Researcher: The target is a YagK/YfjJ domain-containing protein from the Vibrio harveyi group.

Target sequence: MNNQTTLHDADSFEGELYRGYQVDTEECHLSSSMLATLFSSYQSTLKRIPHCYVFRFRLRVPNDQRYQAKTLINQWFYRLCYYRQHEKINVIWKREVTGTGVVSYRFTMFFSVGSEVPMMTEQQTRKQLRKDIRRTWARTMSVNRSEVHHLCIFLNQPLLELNKADGDYEYRHRWLFYVLSRQAKSGSPYASETQSLIGSFISKSNQTNTRRKSQ

Starting minibinder: MRAVRRYVRRLRKRLGKKFKIFAQASTTSKEGGKRVVDVKLFIWDDDDDDSFKFIYMDVTLEVDD

Predicted structure:
Amino acid sequence: MNNQTTLHDADSFEGELYRGYQVDTEECHLSSSMLATLFSSYQSTLKRIPHCYVFRFRLRVPNDQRYQAKTLINQWFYRLCYYRQHEKINVIWKREVTGTGVVSYRFTMFFSVGSEVPMMTEQQTRKQLRKDIRRTWARTMSVNRSEVHHLCIFLNQPLLELNKADGDYEYRHRWLFYVLSRQAKSGSPYASETQSLIGSFISKSNQTNTRRKSQ
Amino acid sequence: MRAVRRYVRRLRKRLGKKFKIFAQASTTSKEGGKRVVDVKLFIWDDDDDDSFKFIYMDVTLEVDD
């Protein structure tokens, strides 16, 4: 009974492997264009930062500023990188809109594990990172601390560590892509908008020529 | 690979519906004349709060063929 024309849609991805990587199709079809952007950003990130921590969080954009959301997260990322100049930082972001029209960006942040920093526990690192994310978002939004607290959504999760030198790296980085692949879910009512739904930002440390795709 | 799929299916029954399992076969080899495959497993609660809290396991399975 199904009309197979959707199986030939140029943007519809069918299958369990994307370029040899398992992807999560359990609940929906994935977008080939979003998978391509996600995969490219992910591979570039792992090449740039072979030993990294990974952290996920969301930033909400107040409704009255939703039309400037992309510009605001770009400004936020610039400020965050200024506060954390000693690190290489890549983010992969997904633009999401709730049923009530609230714009939220889901971030997967990759940042370098530095040997120069004082030894901090994973918990201390995560706590400082949350503080930096929150205060830079507050400054970007021109809001006070109590207001920004509702705009930063931190999942109760540890930092994930990826180290290309580890023997289990091959399995860990493939598992993470499987987890991230859900962000390429098709069928969003906003998938046909002119705004990109998935993208990435890269810190400027010593990689000035890598900024051409951030727009 | 039938042996890996069967193992994952049994494991899922024991863990319940809320857990996700990611399995990747790494090698197929012979040990004492038997074919074996090494499988890396990631098991996690698909709850939004626990996406990076996972169990990582290494198992070796005999393959009949």

Modeller: All structures and outcomes here are computed, and none is measured.

Researcher: What if the binder has arginine in place of Phe22, valine in place of Phe42 and isoleucine in place of Phe54? All three rings contact target Trp175.

Modeller: Predicted affinity falls sharply, and no reliable pose remains. The aromatic cover over that helix probably matters, though no single ring can be blamed.

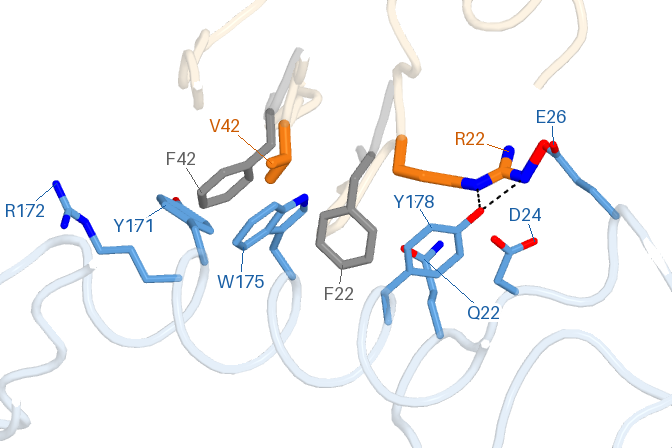
Arginine at 22 and valine at 42 near target Tyr171 and Trp175, with old side chains gray, new ones orange and target residues blue. Throughout, dashed lines are the polar contacts of just the one model drawn; the discussion ignores those that don't recur across predictions.

Researcher: And valine in place of Ile21, which has no steady contact, with isoleucine in place of Phe52, which touches target Val54, Arg56, Leu160, Trp175 and Leu176?

Modeller: The pair is predicted to improve binding and becomes the parent sequence. Ile52 meets target Arg56 and makes a backbone hydrogen bond to Gln157, while binder Asp48 gains a salt bridge to target Arg58. A smaller side chain may let this loop settle better.

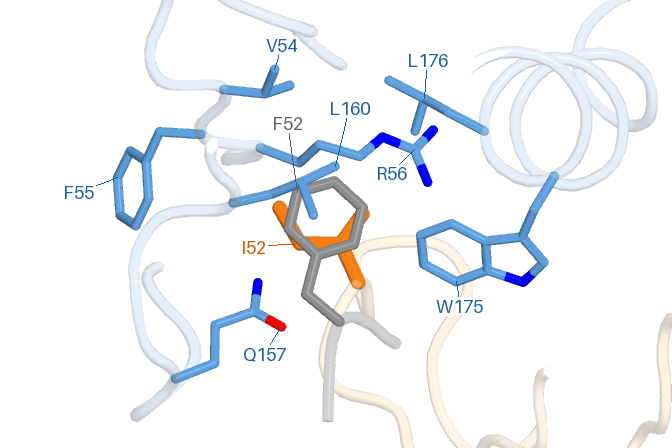
Isoleucine at 52 near target Arg56, Gln157 and Trp175.

Researcher: Next come glutamine in place of Asp48, isoleucine in place of Asp49 and leucine in place of Asp50. Together those aspartates pair with target Arg58, Arg106 and Arg182.

Modeller: Predicted affinity drops steeply. The pose moves and those salt bridges vanish, suggesting this arginine-rich surface needs some negative charge opposite it.

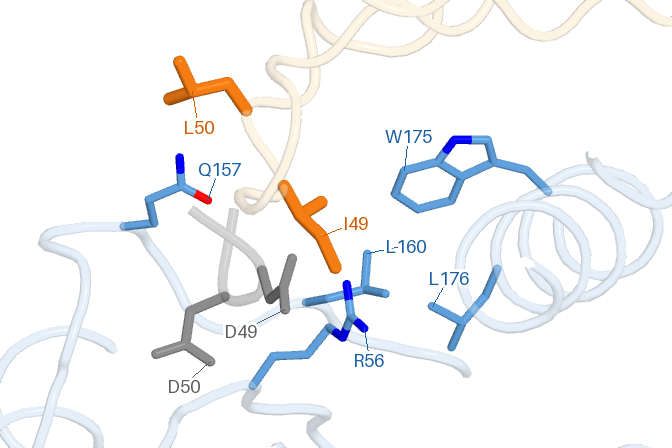
Isoleucine at 49 and leucine at 50 near target Arg56 and Gln157, with the old binder laid onto the new pose.

Researcher: What about leucine in place of Lys20, methionine in place of Phe42 and leucine in place of Ile52? The originals touch target Asp24 and Glu26, Tyr171 through the helix to Trp175, and Arg56, respectively.

Modeller: They are predicted to impair binding. Leu52 reaches target Val54, Leu160 and Trp175, but Leu20 cannot form salt bridges and Met42 misses target Arg172. Those losses may outweigh the gain.

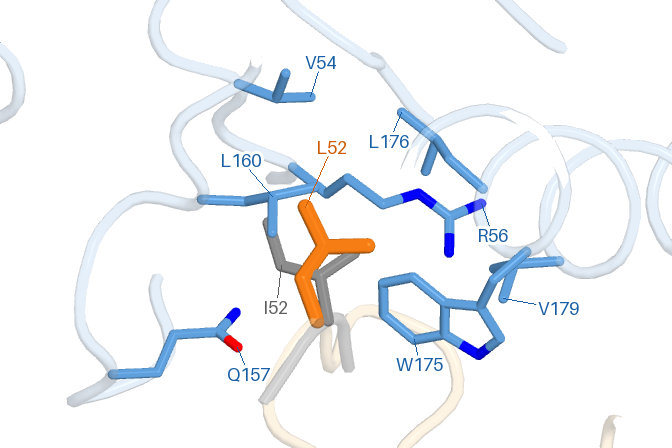
Leucine at 52 among target Val54, Leu160 and Trp175.

Researcher: Suppose serine in place of Arg12, which grazes target Glu26, and methionine in place of Ile52, beside target Arg56?

Modeller: Predicted affinity falls a long way. Ser12 has no steady partner, while Met52 adds target Val54 and Leu160. The contacts don't explain so large a drop.

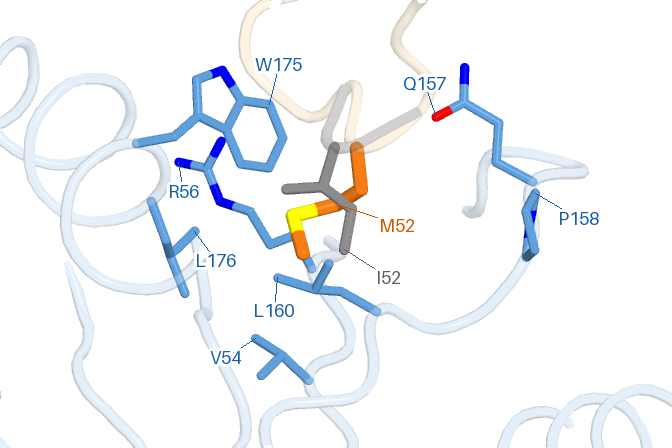
Methionine at 52 near target Val54, Arg56 and Leu160.

Researcher: Consider proline in place of Asp49, asparagine in place of Ser51 and leucine in place of Ile52. Asp49 bonds to target Arg56 and Arg182, Ser51 makes only glancing contacts, and Ile52 rests on target Arg56.

Modeller: Predicted affinity rises, making this the parent sequence. Pro49 keeps the backbone bond to target Arg56 and meets Arg106, Asn51 stays peripheral, and Leu52 again reaches target Val54, Leu160 and Trp175. Proline may stiffen the loop while leucine fills the hydrophobic patch.

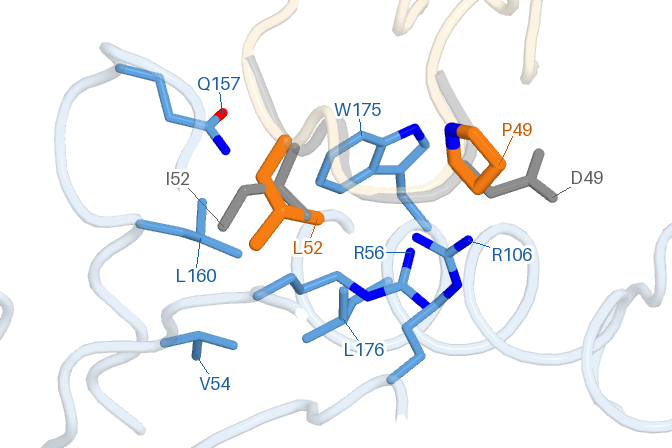
Proline at 49 and leucine at 52 near target Arg56, Arg106 and Trp175.

Researcher: How about tryptophan in place of Lys40, isoleucine in place of Phe42 and glutamine in place of Asp46? The first two lie against target Tyr171, and Asp46 pairs with target Arg182.

Modeller: This step is predicted to impair binding severely, leaving no trustworthy pose. Added bulk at 40 or the missing ring at 42 could spoil the fit against the helix.

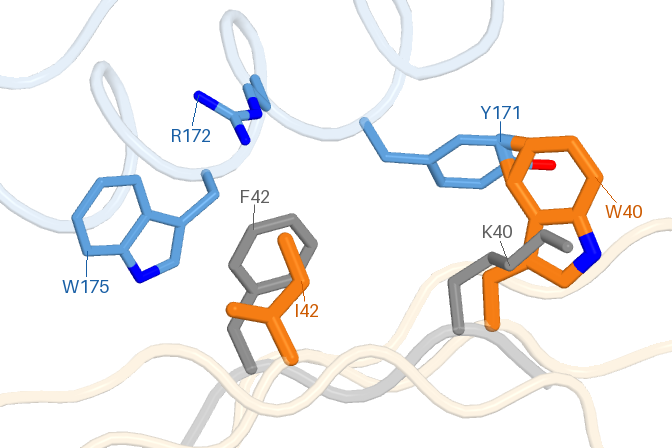
Tryptophan at 40 and isoleucine at 42 near target Tyr171, Arg172 and Trp175.

Researcher: Take tyrosine in place of Gln24, isoleucine in place of Phe42 and valine in place of Leu52. Gln24 and Phe42 flank target Tyr171, and Leu52 occupies the hydrophobic patch.

Modeller: There is a large fall in predicted affinity. The pose shifts, and although Tyr24 adds target Glu170, Ile42 loses Arg172 and Val52 touches only Gln157. The shorter side chains probably cannot span their sites.

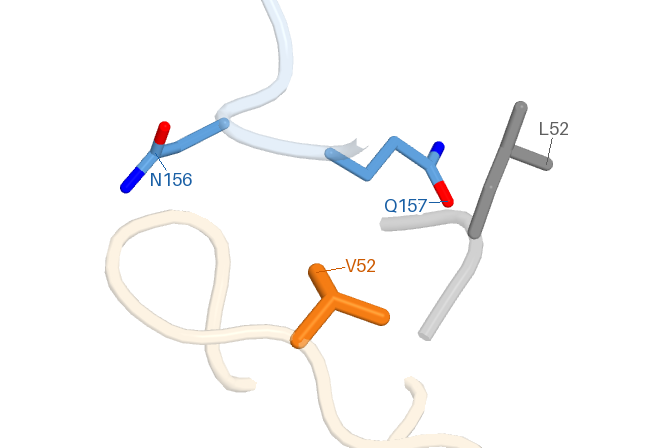
Valine at 52 near target Asn156 and Gln157, with the old binder laid onto the new pose.

Researcher: Now glutamate in place of Arg12, alanine in place of Lys40, threonine in place of Asp46 and aspartate in place of Asn51? The first three engage target Glu26, Tyr171 and Arg182, respectively, while Asn51 brushes target Leu155 and Gln157.

Modeller: Predicted affinity falls heavily. Ala40 keeps its partner and Asp51 packs closer, but the salt bridges at 12 and 46 go, as does binder Lys20's to target Asp24. Poorer charge matching is a plausible cause.

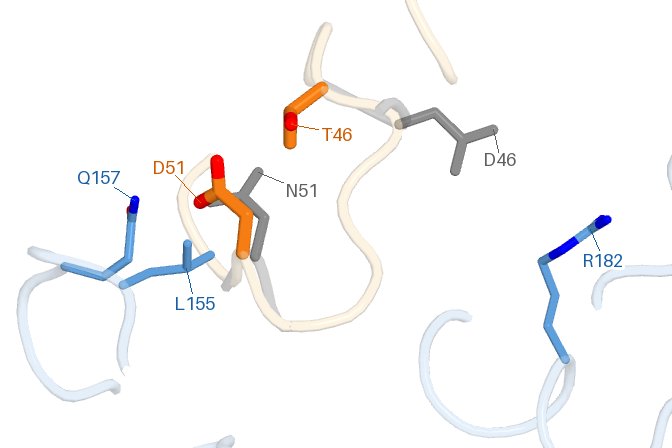
Threonine at 46 and aspartate at 51 near target Leu155, Gln157 and Arg182.

Researcher: What of glutamate in place of Arg12, the partner of target Glu26, with glutamate in place of Asp48, which rests on target Leu155?

Modeller: These mutations are predicted to impair binding. Glu48 keeps its contact, but Glu12 has none, and backbone bonds to target Gln22 and Gln157 disappear. An acid probably suits the neighbourhood of target Glu26 poorly.

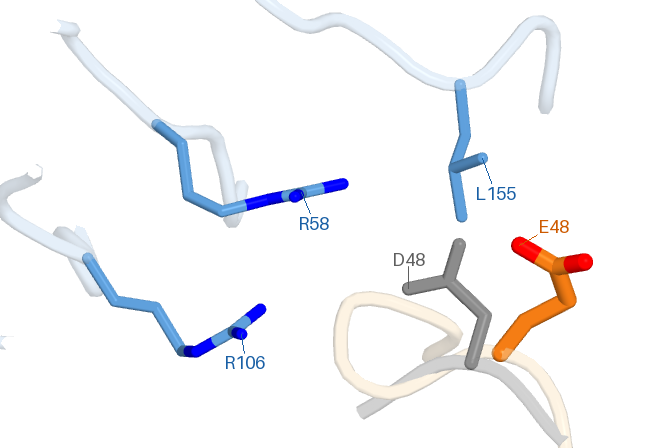
Glutamate at 48 near target Arg58, Arg106 and Leu155.

Researcher: And phenylalanine in place of both Arg12 and Lys40, which meet target Glu26 and Tyr171, respectively?

Modeller: Predicted affinity plunges, with no dependable pose. Both positions may prefer long, flexible, positive side chains, though their effects can't be separated.

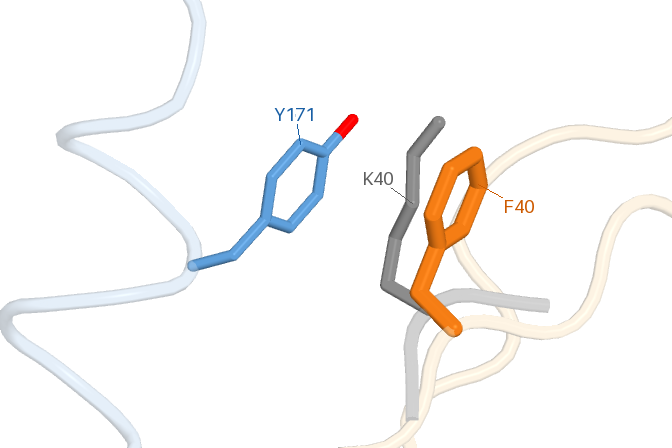
Phenylalanine at 40 beside target Tyr171, with the variant laid onto the earlier pose.

Researcher: Then arginine in place of Lys20, methionine in place of Ala23 and glycine in place of Phe54? Lys20 pairs with target Asp24 and Glu26, Ala23's backbone bonds to target Gln22, and Phe54 touches target Leu160 and Trp175.

Modeller: The combination is predicted to impair binding greatly, and no convincing pose emerges. Arginine preserves the charge, so I suspect glycine's lost packing or methionine's bulk.

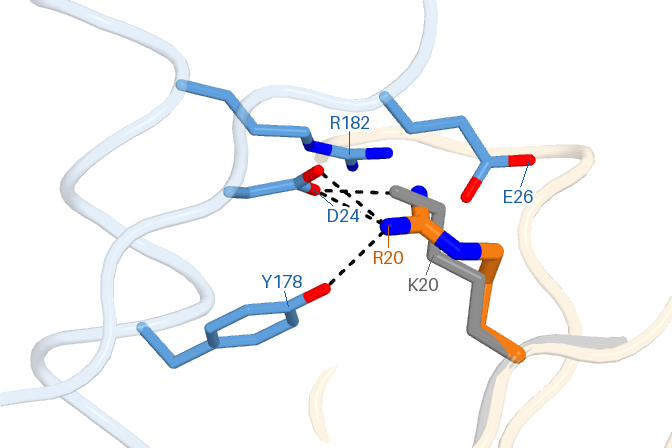
Arginine at 20 near target Asp24, Glu26 and Arg182.

Researcher: What about glutamate in place of Gln24, tryptophan in place of Pro49, valine in place of Asn51 and tyrosine in place of Phe54? In order, the originals contact target Tyr171 and Arg174, Arg56 and Arg106, Gln157 faintly, and Leu160 and Trp175.

Modeller: Predicted affinity falls. Glu24 and Tyr54 add hydrogen bonds to target Gln22 and Arg172, while Trp49 and Val51 keep similar contacts. Binder Asp50 stops packing against target Arg56, perhaps because the loop loosens without proline.

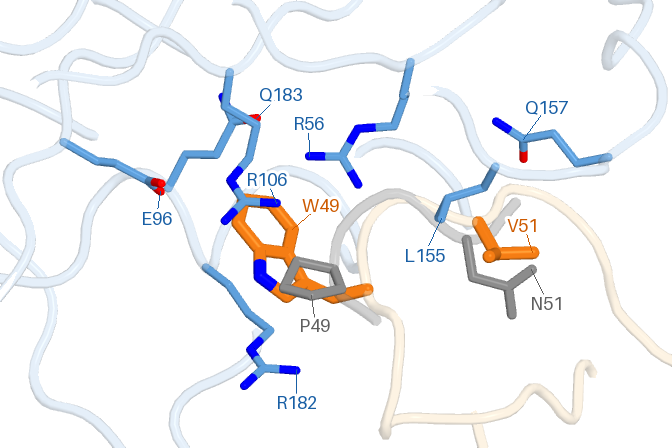
Tryptophan at 49 and valine at 51 near target Arg56, Arg106 and Gln157.

Researcher: Suppose lysine in place of both Arg5 and Arg14, histidine in place of Gln24 and threonine in place of Lys53? Neither arginine has a steady contact, Gln24 touches target Tyr171 and Arg174, and Lys53 meets target Gln157 and Pro158.

Modeller: This step is predicted to improve binding and gives the new parent sequence. Lys5 forms a salt bridge with target Glu16, His24 stays against Tyr171, Thr53 barely reaches the target, and Lys14 remains free. The new charge pair may help, but it isn't isolated.

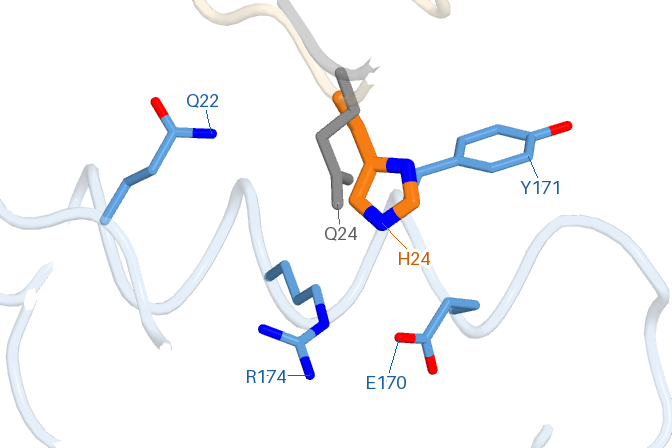
Histidine at 24 near target Tyr171 and Arg174.

Researcher: Consider tyrosine in place of His24, asparagine in place of Asp46, glutamate in place of Asp48 and tyrosine in place of Asp50. Their current target partners are Tyr171, Arg182, Leu155 and, for Asp50, Arg56, Arg58, Arg106 and Gln157.

Modeller: Predicted affinity goes down. Tyr24 gains a hydrogen bond to target Glu170, but Asn46 and Glu48 lose touch. Tyr50 packs against the target without bridging Arg58 and Arg106, probably a poor exchange.

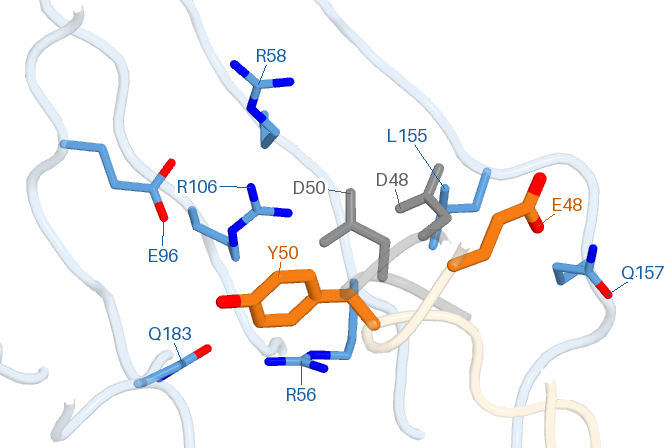
Glutamate at 48 and tyrosine at 50 near target Arg58, Arg106 and Leu155.

Researcher: And isoleucine in place of Val4, asparagine in place of Asp46, serine in place of Thr53 and leucine in place of Tyr56? Val4 has no steady contact, Asp46 pairs with target Arg182, and the others skim target Gln157 and Tyr171, respectively.

Modeller: Predicted affinity is essentially unchanged, so the parent sequence stays. Ile4 remains free, Ser53 hydrogen-bonds to target Gln157, and Leu56 packs against Tyr171. Asn46 loses the salt bridge, which is either dispensable or offset by these gains.

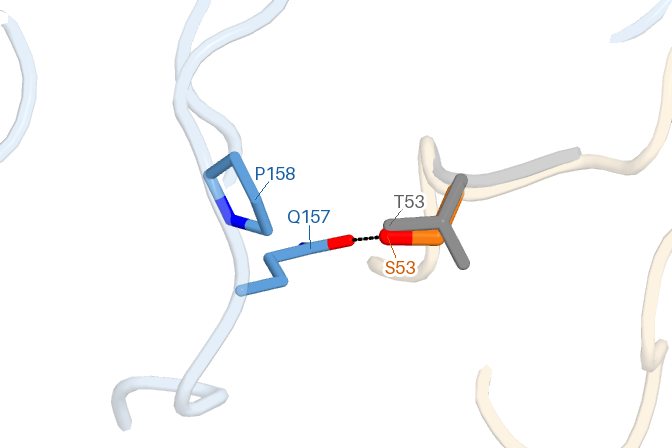
Serine at 53 beside target Gln157 and Pro158.

Researcher: Which design comes out best overall?

Modeller: The one carrying Lys5, Lys14, Val21, His24, Pro49, Asn51, Leu52 and Thr53. Its predicted affinity is far above the starting design's, and its interface is modelled with confidence.

Final sequence: MRAVKRYVRRLRKKLGKKFKVFAHASTTSKEGGKRVVDVKLFIWDDDDPDNLTFIYMDVTLEVDD

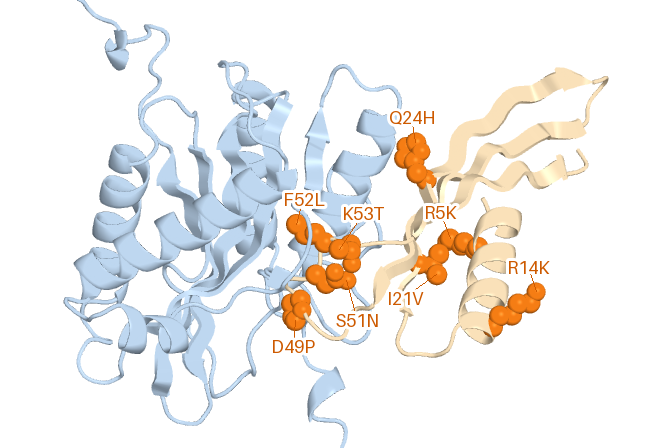
The final complex, with the target pale blue, the binder pale orange and side chains that differ from the start as orange spheres.

Researcher: So what does this target want from a binder?

Modeller: The predictions favor aromatics at binder positions 22, 42, 44 and 54 around target Trp175, with leucine at 52 reaching toward target Val54 and Leu160. They favor aspartate at 50 facing target Arg58 and Arg106, with proline beside it at 49. Positive side chains at 5, 12 and 20 suit target Glu16, Asp24 and Glu26, while His24 and Lys40 lie against target Tyr171.

Since mutations come in groups, each preference is an inference. The predictions argue against stripping the aromatic rings, putting large rings at 40, placing an acid at 12 or removing the negative charge at 50.